Substitutions in a nanobody modelled against a Vibrio tapetis sulphur carrier protein

The nanobody covers an exposed strand of the Vibrio tapetis sulphur carrier protein and the hydrophobic surface between that strand and a neighbouring helix, with charged side chains around the rim. All structures and binding effects described here come from computation, and none has been measured.

Target sequence: MSIEIVINGKPVALTGVLLVEEMLEKLELSSSGCALAINGDIIPRGQWRDVSVNQGDEISLFQAIAGG

Starting nanobody sequence: QVQLVESGGGLVQTGGSLRLSCAASGRTSSIKAMGWFRQAPGKEREFVSSITRDGVFMFYANSVKGRFTISRDNAKNTVYLQMNSLKAEDTAVYYCAAPRRVLFFDDDPDEYNYWGQGTQVTVSS

Co-folded model of the target and the binder:
Amino acid sequence: MSIEIVINGKPVALTGVLLVEEMLEKLELSSSGCALAINGDIIPRGQWRDVSVNQGDEISLFQAIAGG
Amino acid sequence: QVQLVESGGGLVQTGGSLRLSCAASGRTSSIKAMGWFRQAPGKEREFVSSITRDGVFMFYANSVKGRFTISRDNAKNTVYLQMNSLKAEDTAVYYCAAPRRVLFFDDDPDEYNYWGQGTQVTVSS
């Protein structure tokens, strides 16, 4: 079973059900200064373990770069 | 060192289908994703699709969504691109590629350090 989502405007298919935290871990982004929105709603880092990635989600990933 | 070898290109009519294969050999344990780019004459290489090594994520360019399906056989270190509903605009040399690291949505060819030789796909109307 796969679901279809959009990340940063790009179509993505994924197999299985993933939490946001699991998605970011598999993409090796969990330790970065990443910010994330789903369907226009910013999802704070503290909620990443509680929010699922669902069919049709539009995900925006932002790389926050601290100055030095 | 990693070697990528494409196969499956050819001539097909509009609306037809082709399946491309890309076999990886060598030190493949360092490869965490594989994908496809294409280049039409006079154009820059453009991202088509990629799949992570665990097969959980499959990325697509908007122009091929719904028509192309990427998959992999981990036992063979081989990635497949099933191309359906082909259009004249799909005519290009298709290159298999692997990035330096796991970069989701990296459509920049400069982030890929392993490339195959390319296979020609020609879609006639």

Residues are numbered sequentially along each chain, not by an antibody scheme. Target residues are labelled as such, and all others belong to the nanobody.

In the starting model, V56 and M58 of CDR2 and framework Y60 form backbone hydrogen bonds with target T15, A13 and P11, respectively. Hydrophobic contacts come from F57 and F59 in CDR2 and F104 and F105 in CDR3. At the rim, K32 pairs with target E28, D54 with target K26, and D107 with target K10. Each variant is made from and compared with the baseline, the most favourable design up to that point.

Variant 1 combines F57N, M58L and D107S, and computed binding drops sharply. F57 lies against target L14, L18, M23, K26 and L27, a largely hydrophobic patch that probably suits asparagine poorly. M58 contacts target A13 and L14, and serine cannot reproduce the salt bridge from D107 to target K10. The variant has no reliable modelled pose, and the loss cannot be assigned to one substitution.

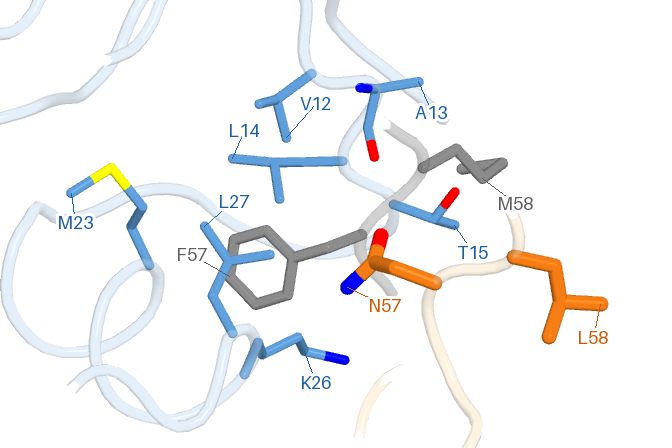
F57N and M58L near target A13, L14, M23 and L27, with old side chains gray, new ones orange and target residues blue. Dashes in these pictures mark polar contacts in a single prediction; the text follows the consensus of the predictions, so the two can differ.

Variant 2, with F59L, F104Y and F105I, comes out far behind in the prediction. In the baseline, F59 rests on target V12, F104 on target I7, L27, L29 and L61, and F105 on target I7 and K10. Removing two rings and adding a hydroxyl to the third may disrupt this packing, although the new arrangement is uncertain.

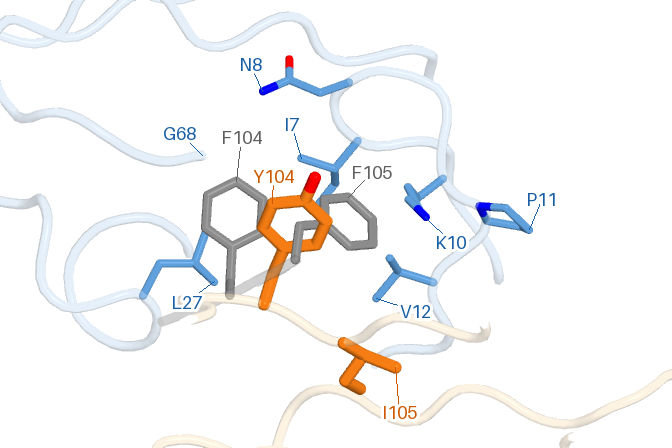
F104Y and F105I near target I7, K10 and L27.

Variant 3 carries R100K in CDR3, and predicted affinity is essentially unchanged. Neither side chain engages the target consistently, and the positive charge is conserved. The starting design remains the baseline.

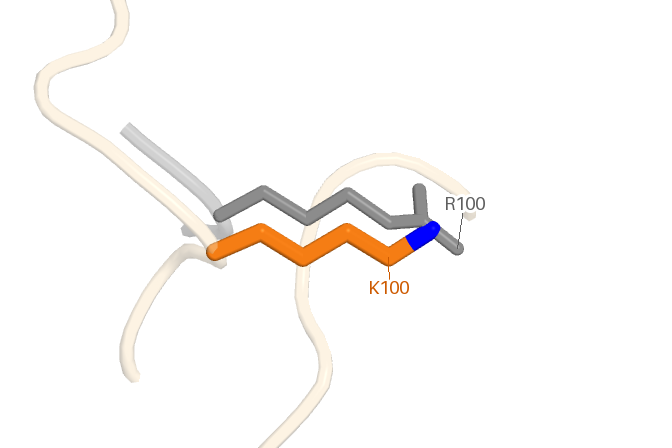
R100K, with no target residue near enough to show.

In variant 4, F57M raises predicted affinity. Methionine keeps the contacts with target L14, M23, K26 and L27 and gives up target L18, while F59 now reaches target L27. A flexible hydrophobic chain may fit between strand and helix more easily than a rigid ring, letting its neighbour settle closer. This variant becomes the baseline.

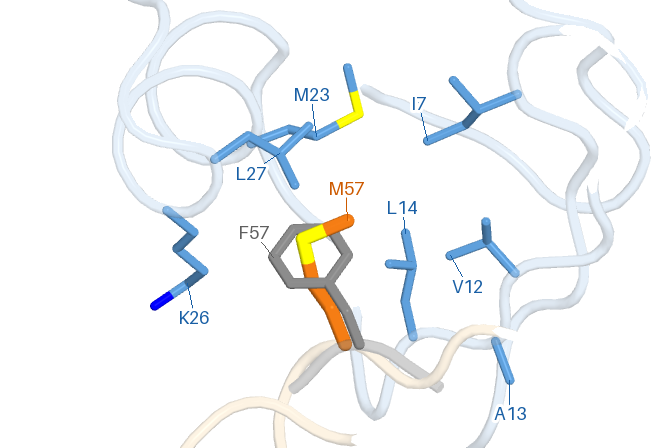
F57M among target L14, M23, K26 and L27.

Variant 5 introduces M57E, F59L and L103M and is expected to be a much weaker binder. Glutamate brings a charge to the hydrophobic site of M57, and leucine shortens the side chain that spans target V12 and L27. Either could be costly, whereas L103 in CDR3 only grazes target L27. No dependable complex emerges to separate these effects.

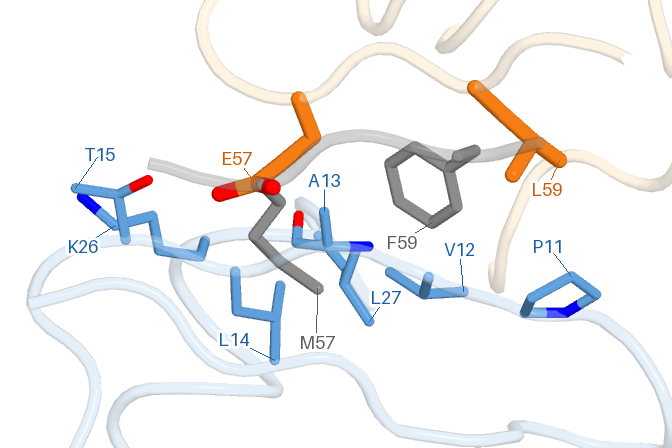
M57E and F59L near target V12, L14, K26 and L27.

With G55L, F59P, R101I and F105I, variant 6 falls far below the baseline in computed binding. G55 and R101 make only marginal contact, with target T15 and E28 respectively, while F105 lies against target K10. Proline removes the F59 ring and may distort the backbone that pairs with the target strand, but the pose is too uncertain to confirm this.

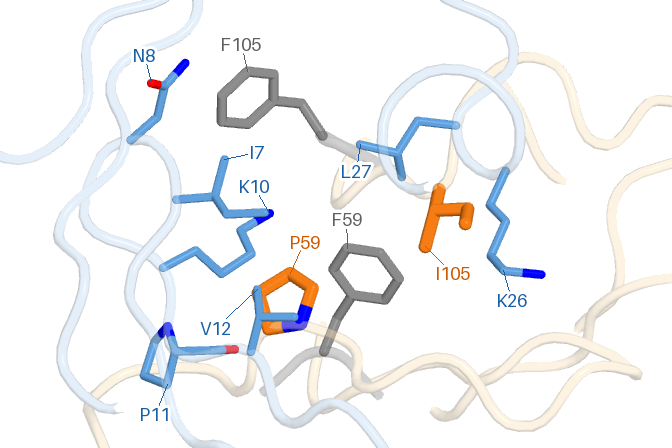
F105I and F59P near target K10, V12 and L27, with the variant overlaid on the earlier design's pose.

The substitutions in variant 7, G55N, F59L, R101D and D106N, are together expected to hurt binding severely. D106 has no persistent contact to lose, but R101D puts a negative charge near target E28, and F59L again removes the ring from target V12 and L27. These are possible causes only, since the variant cannot be placed reliably.

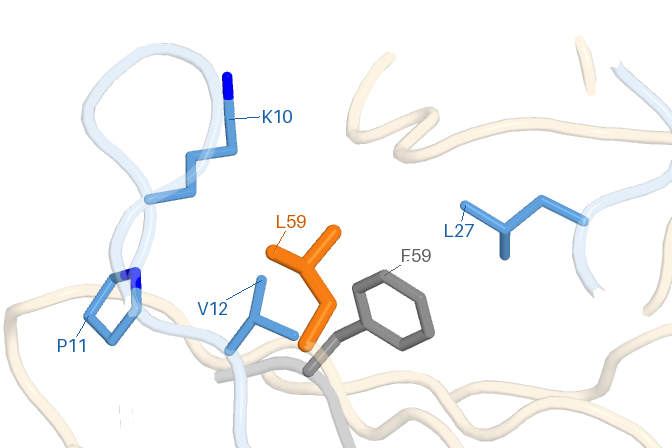
F59L near target V12 and L27.

Variant 8 makes three CDR3 substitutions, R101I, F104W and D107F, and predicted affinity falls. Where F104 contacts target I7, L27 and L61, the larger tryptophan shifts to target L29, L61, F62 and Q63. F107 leans on target K10 but cannot form the aspartate's salt bridge, and I101 stays marginal to target E28. Either the shift or the lost charge pair could contribute.

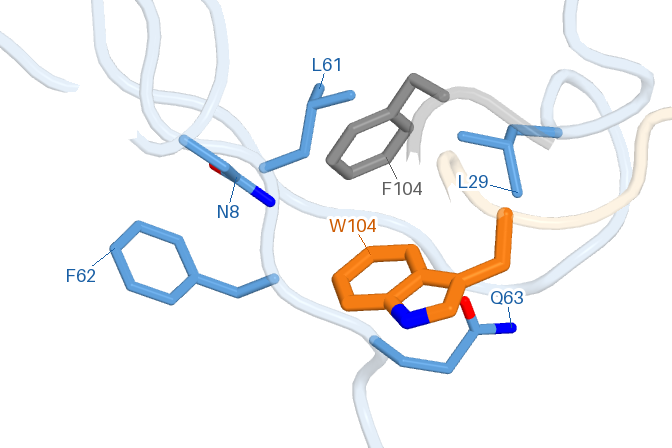
F104W near target L29, L61, F62 and Q63, with the old binder overlaid on the new pose.

For variant 9, which contains D54P, F59Q, F104L and F105Y, computed binding goes down steeply. Proline cannot keep the D54 salt bridge to target K26, glutamine makes position 59 polar, and both CDR3 phenylalanines are altered. With so much changed and no trustworthy pose, the individual costs are unknown.

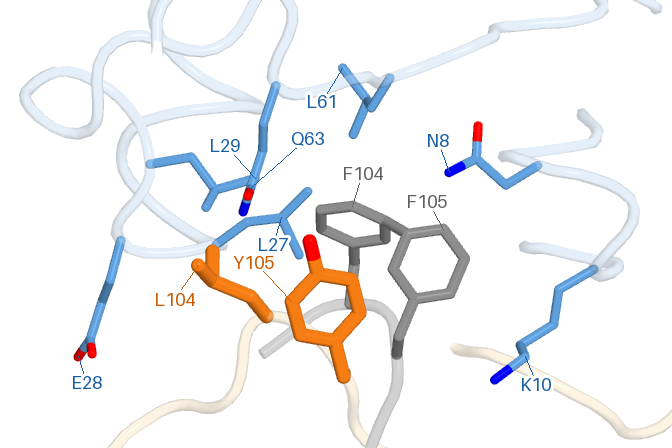
F104L and F105Y near target K10, L27 and L61, with the variant superposed on the earlier design's pose.

Variant 10, K32R in CDR1, comes out level with the baseline in the prediction. Arginine forms the same salt bridge to target E28 as lysine, so either positive side chain appears to serve. It is not carried forward.

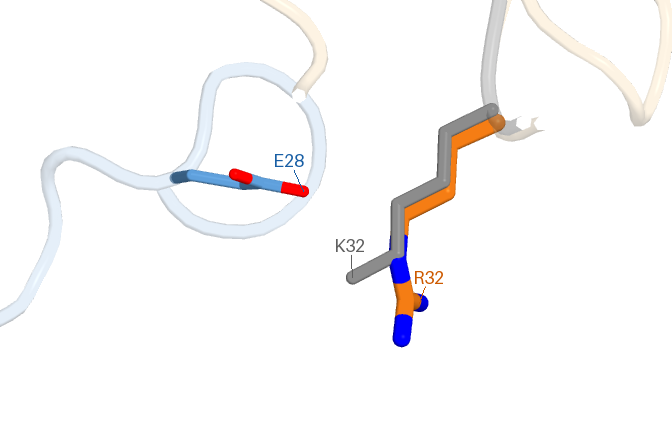
K32R beside target E28.

Variant 11 brings together V56I, F59Y and L103F, and predicted affinity falls a long way. V56 contacts target L18 and K26, F59 contacts target V12 and L27, and L103 just reaches target L27. Each replacement is larger, and tyrosine adds a hydroxyl in hydrophobic surroundings. Crowding is plausible, but the modelled complex is too doubtful to show it.

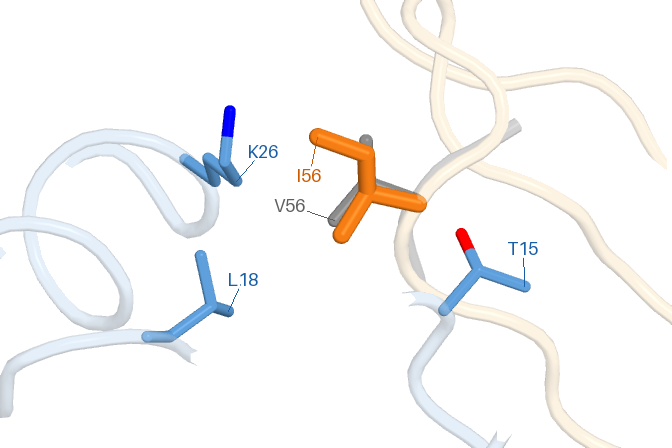
V56I near target T15, L18 and K26.

Variant 12 applies R100K to the present baseline, and computed binding again holds steady. As before, neither residue makes a lasting contact with the target.

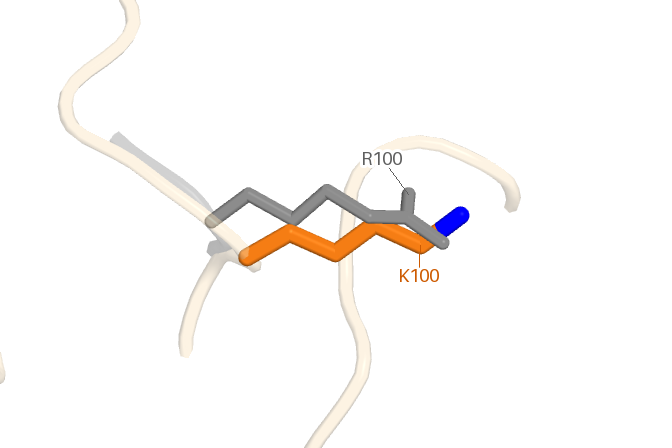
R100K, with no target residue within drawing range.

In variant 13, S30I is expected to neither help nor hurt. This CDR1 position has no regular target partner as serine or isoleucine, so the added hydrophobic surface apparently goes unused. The baseline is still variant 4.

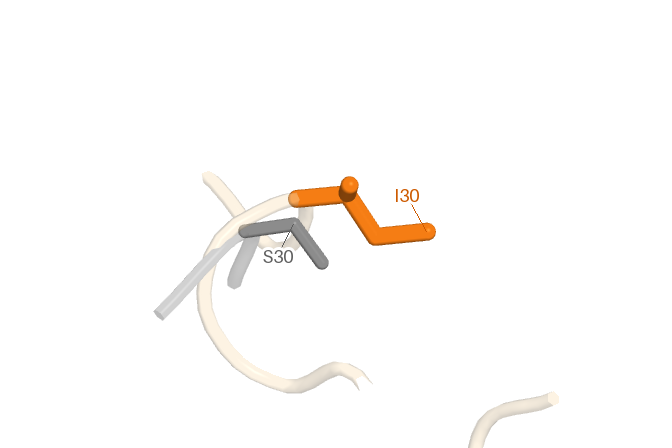
S30I, with no target residue close enough to appear.

Variant 14, carrying S29F, V56G and D108S, is expected to be a weaker binder. Glycine keeps the backbone hydrogen bond to target T15 but loses the valine's contacts with target L18 and K26, while positions 29 and 108 remain unengaged. R53 gains a salt bridge to target E28, M57 reaches target V12 and F59 reaches target I7, apparently without compensating. The missing side chain at 56 is a plausible cause, though it is not isolated.

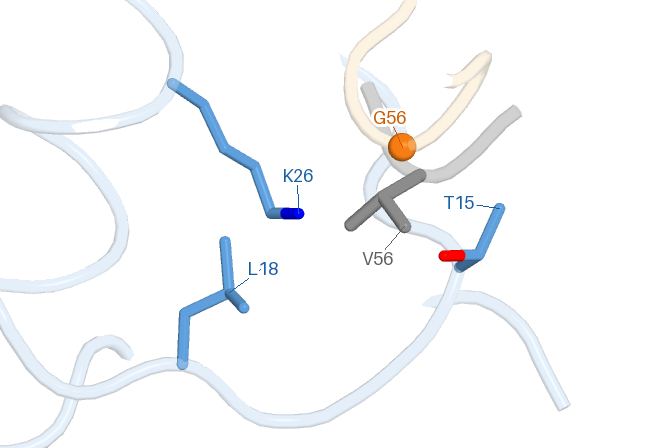
V56G near target T15, L18 and K26.

Variant 15 has the single substitution G55V, and computed binding goes down. Valine, like glycine, only brushes target T15, and M58 loses its contact with target L14. Glycine may allow a CDR2 backbone shape that larger residues disfavour, which would also fit the variants containing G55L and G55N.

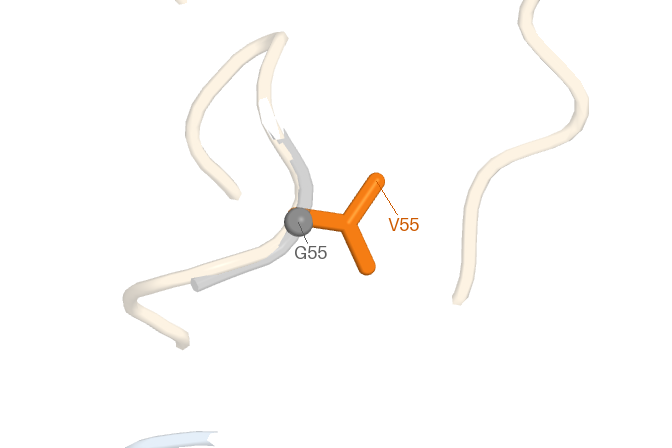
G55V, with no target residue near enough to draw.

Variant 16 combines K32R, F105E and D106P and comes out ahead in the prediction. R32 keeps the salt bridge to target E28 and also lies against that residue. E105 exchanges the ring's contact with target K10 for a hydrogen bond to target N8, and P106 takes up contact with that lysine. M57 loses touch with target K26. Because K32R alone is neutral in the prediction, the CDR3 pair probably contributes, perhaps partly by stiffening the loop. All three substitutions enter the baseline.

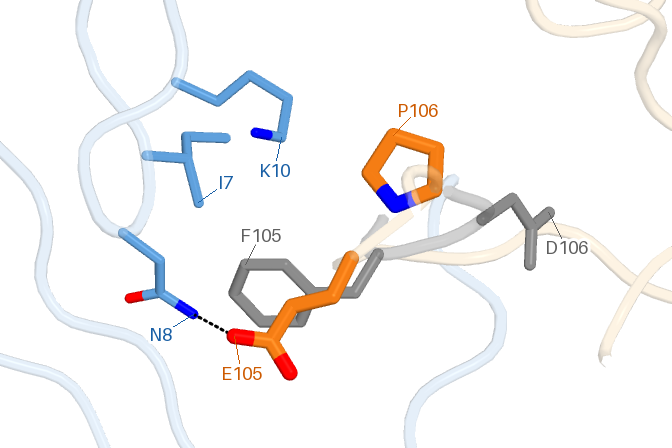
F105E and D106P near target I7, N8 and K10.

In variant 17, F59E, F104Y and P106S lower predicted affinity greatly. Glutamate replaces the ring facing target V12 and L27, tyrosine adds polarity beside target L27, L29 and L61, and serine replaces the proline against target K10. All three make nonpolar contact sites more polar, which may explain why no credible pose is found.

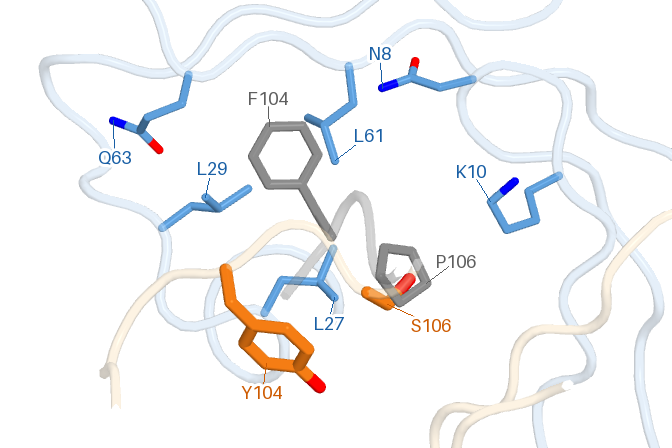
F104Y and P106S near target K10, L27, L29 and L61, with the variant laid over the earlier design's pose.

Variant 18 carries D54Y alone and is expected to be a far weaker binder. A bulky neutral ring replaces the aspartate that pairs with target K26, and the complex is no longer modelled with confidence. The position evidently matters, although lost charge and added bulk cannot be told apart.

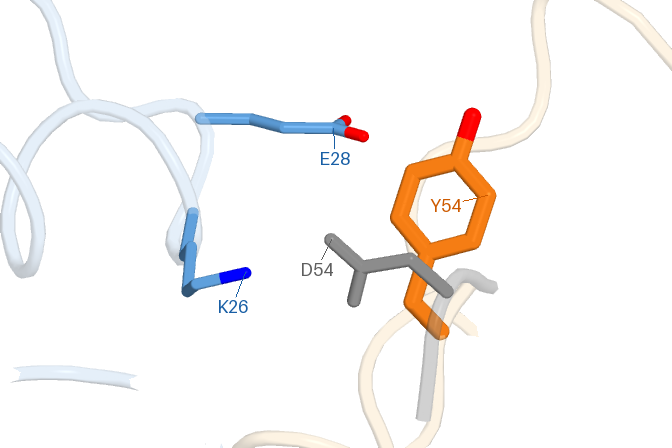
D54Y near target K26 and E28.

Variant 19 introduces A33F, V56D, M57I and L103P, and computed binding goes up. D56 keeps the backbone hydrogen bond to target T15 and gives up target L18, but adds a salt bridge to target K26. I57 retains target L14, M23 and L27 and recovers target L18 and K26. F59 gains target I7, while F104 loses target L27 and E105 loses its bond to target N8. Positions 33 and 103 make no stable target contact before or after. The new charge pair and fuller packing are plausible reasons for the gain, but neither is tested alone. All four substitutions are kept.

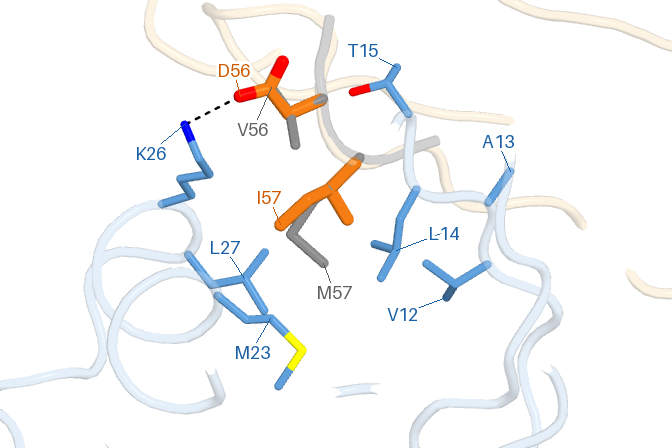
M57I and V56D near target L14, T15, M23, K26 and L27.

Variant 19 is the best design overall, with a confidently modelled interface and predicted binding far above that of the start. It differs from the starting nanobody by K32R, A33F, V56D, F57I, L103P, F105E and D106P.

Final nanobody sequence: QVQLVESGGGLVQTGGSLRLSCAASGRTSSIRFMGWFRQAPGKEREFVSSITRDGDIMFYANSVKGRFTISRDNAKNTVYLQMNSLKAEDTAVYYCAAPRRVPFEPDDPDEYNYWGQGTQVTVSS

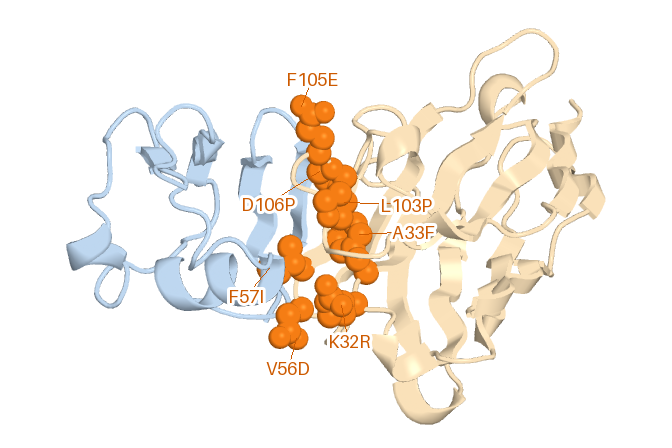
The whole final complex, with the target pale blue, the binder pale orange and side chains that differ from the start as orange spheres.

The predictions favour a binder that pairs its backbone with target P11, A13 and T15 through positions 60, 58 and 56 and fills the adjacent hydrophobic surface. Position 57, facing target L14, M23 and L27, is best served by a nonaromatic hydrophobic residue such as methionine or isoleucine. Phenylalanine is favoured at 59, against target I7, V12 and L27, and at 104, against target L29, L61, F62 and Q63. Every variant replacing either ring comes out behind, although each also carries other substitutions.

At the rim, the predictions favour aspartate at 54 and, less certainly, at 56 for target K26, and lysine or arginine at 32 for target E28. Near target K10, glutamate at 105 with proline at 106 is favoured as a pair, while the conservative change at 100 and the added bulk at 30 offer no computed gain. The changes to avoid are tyrosine at 54 and valine in place of G55, each unfavourable on its own, and, on the evidence of combined substitutions, polar residues at 57 or 59 and loss of the side chain at 56.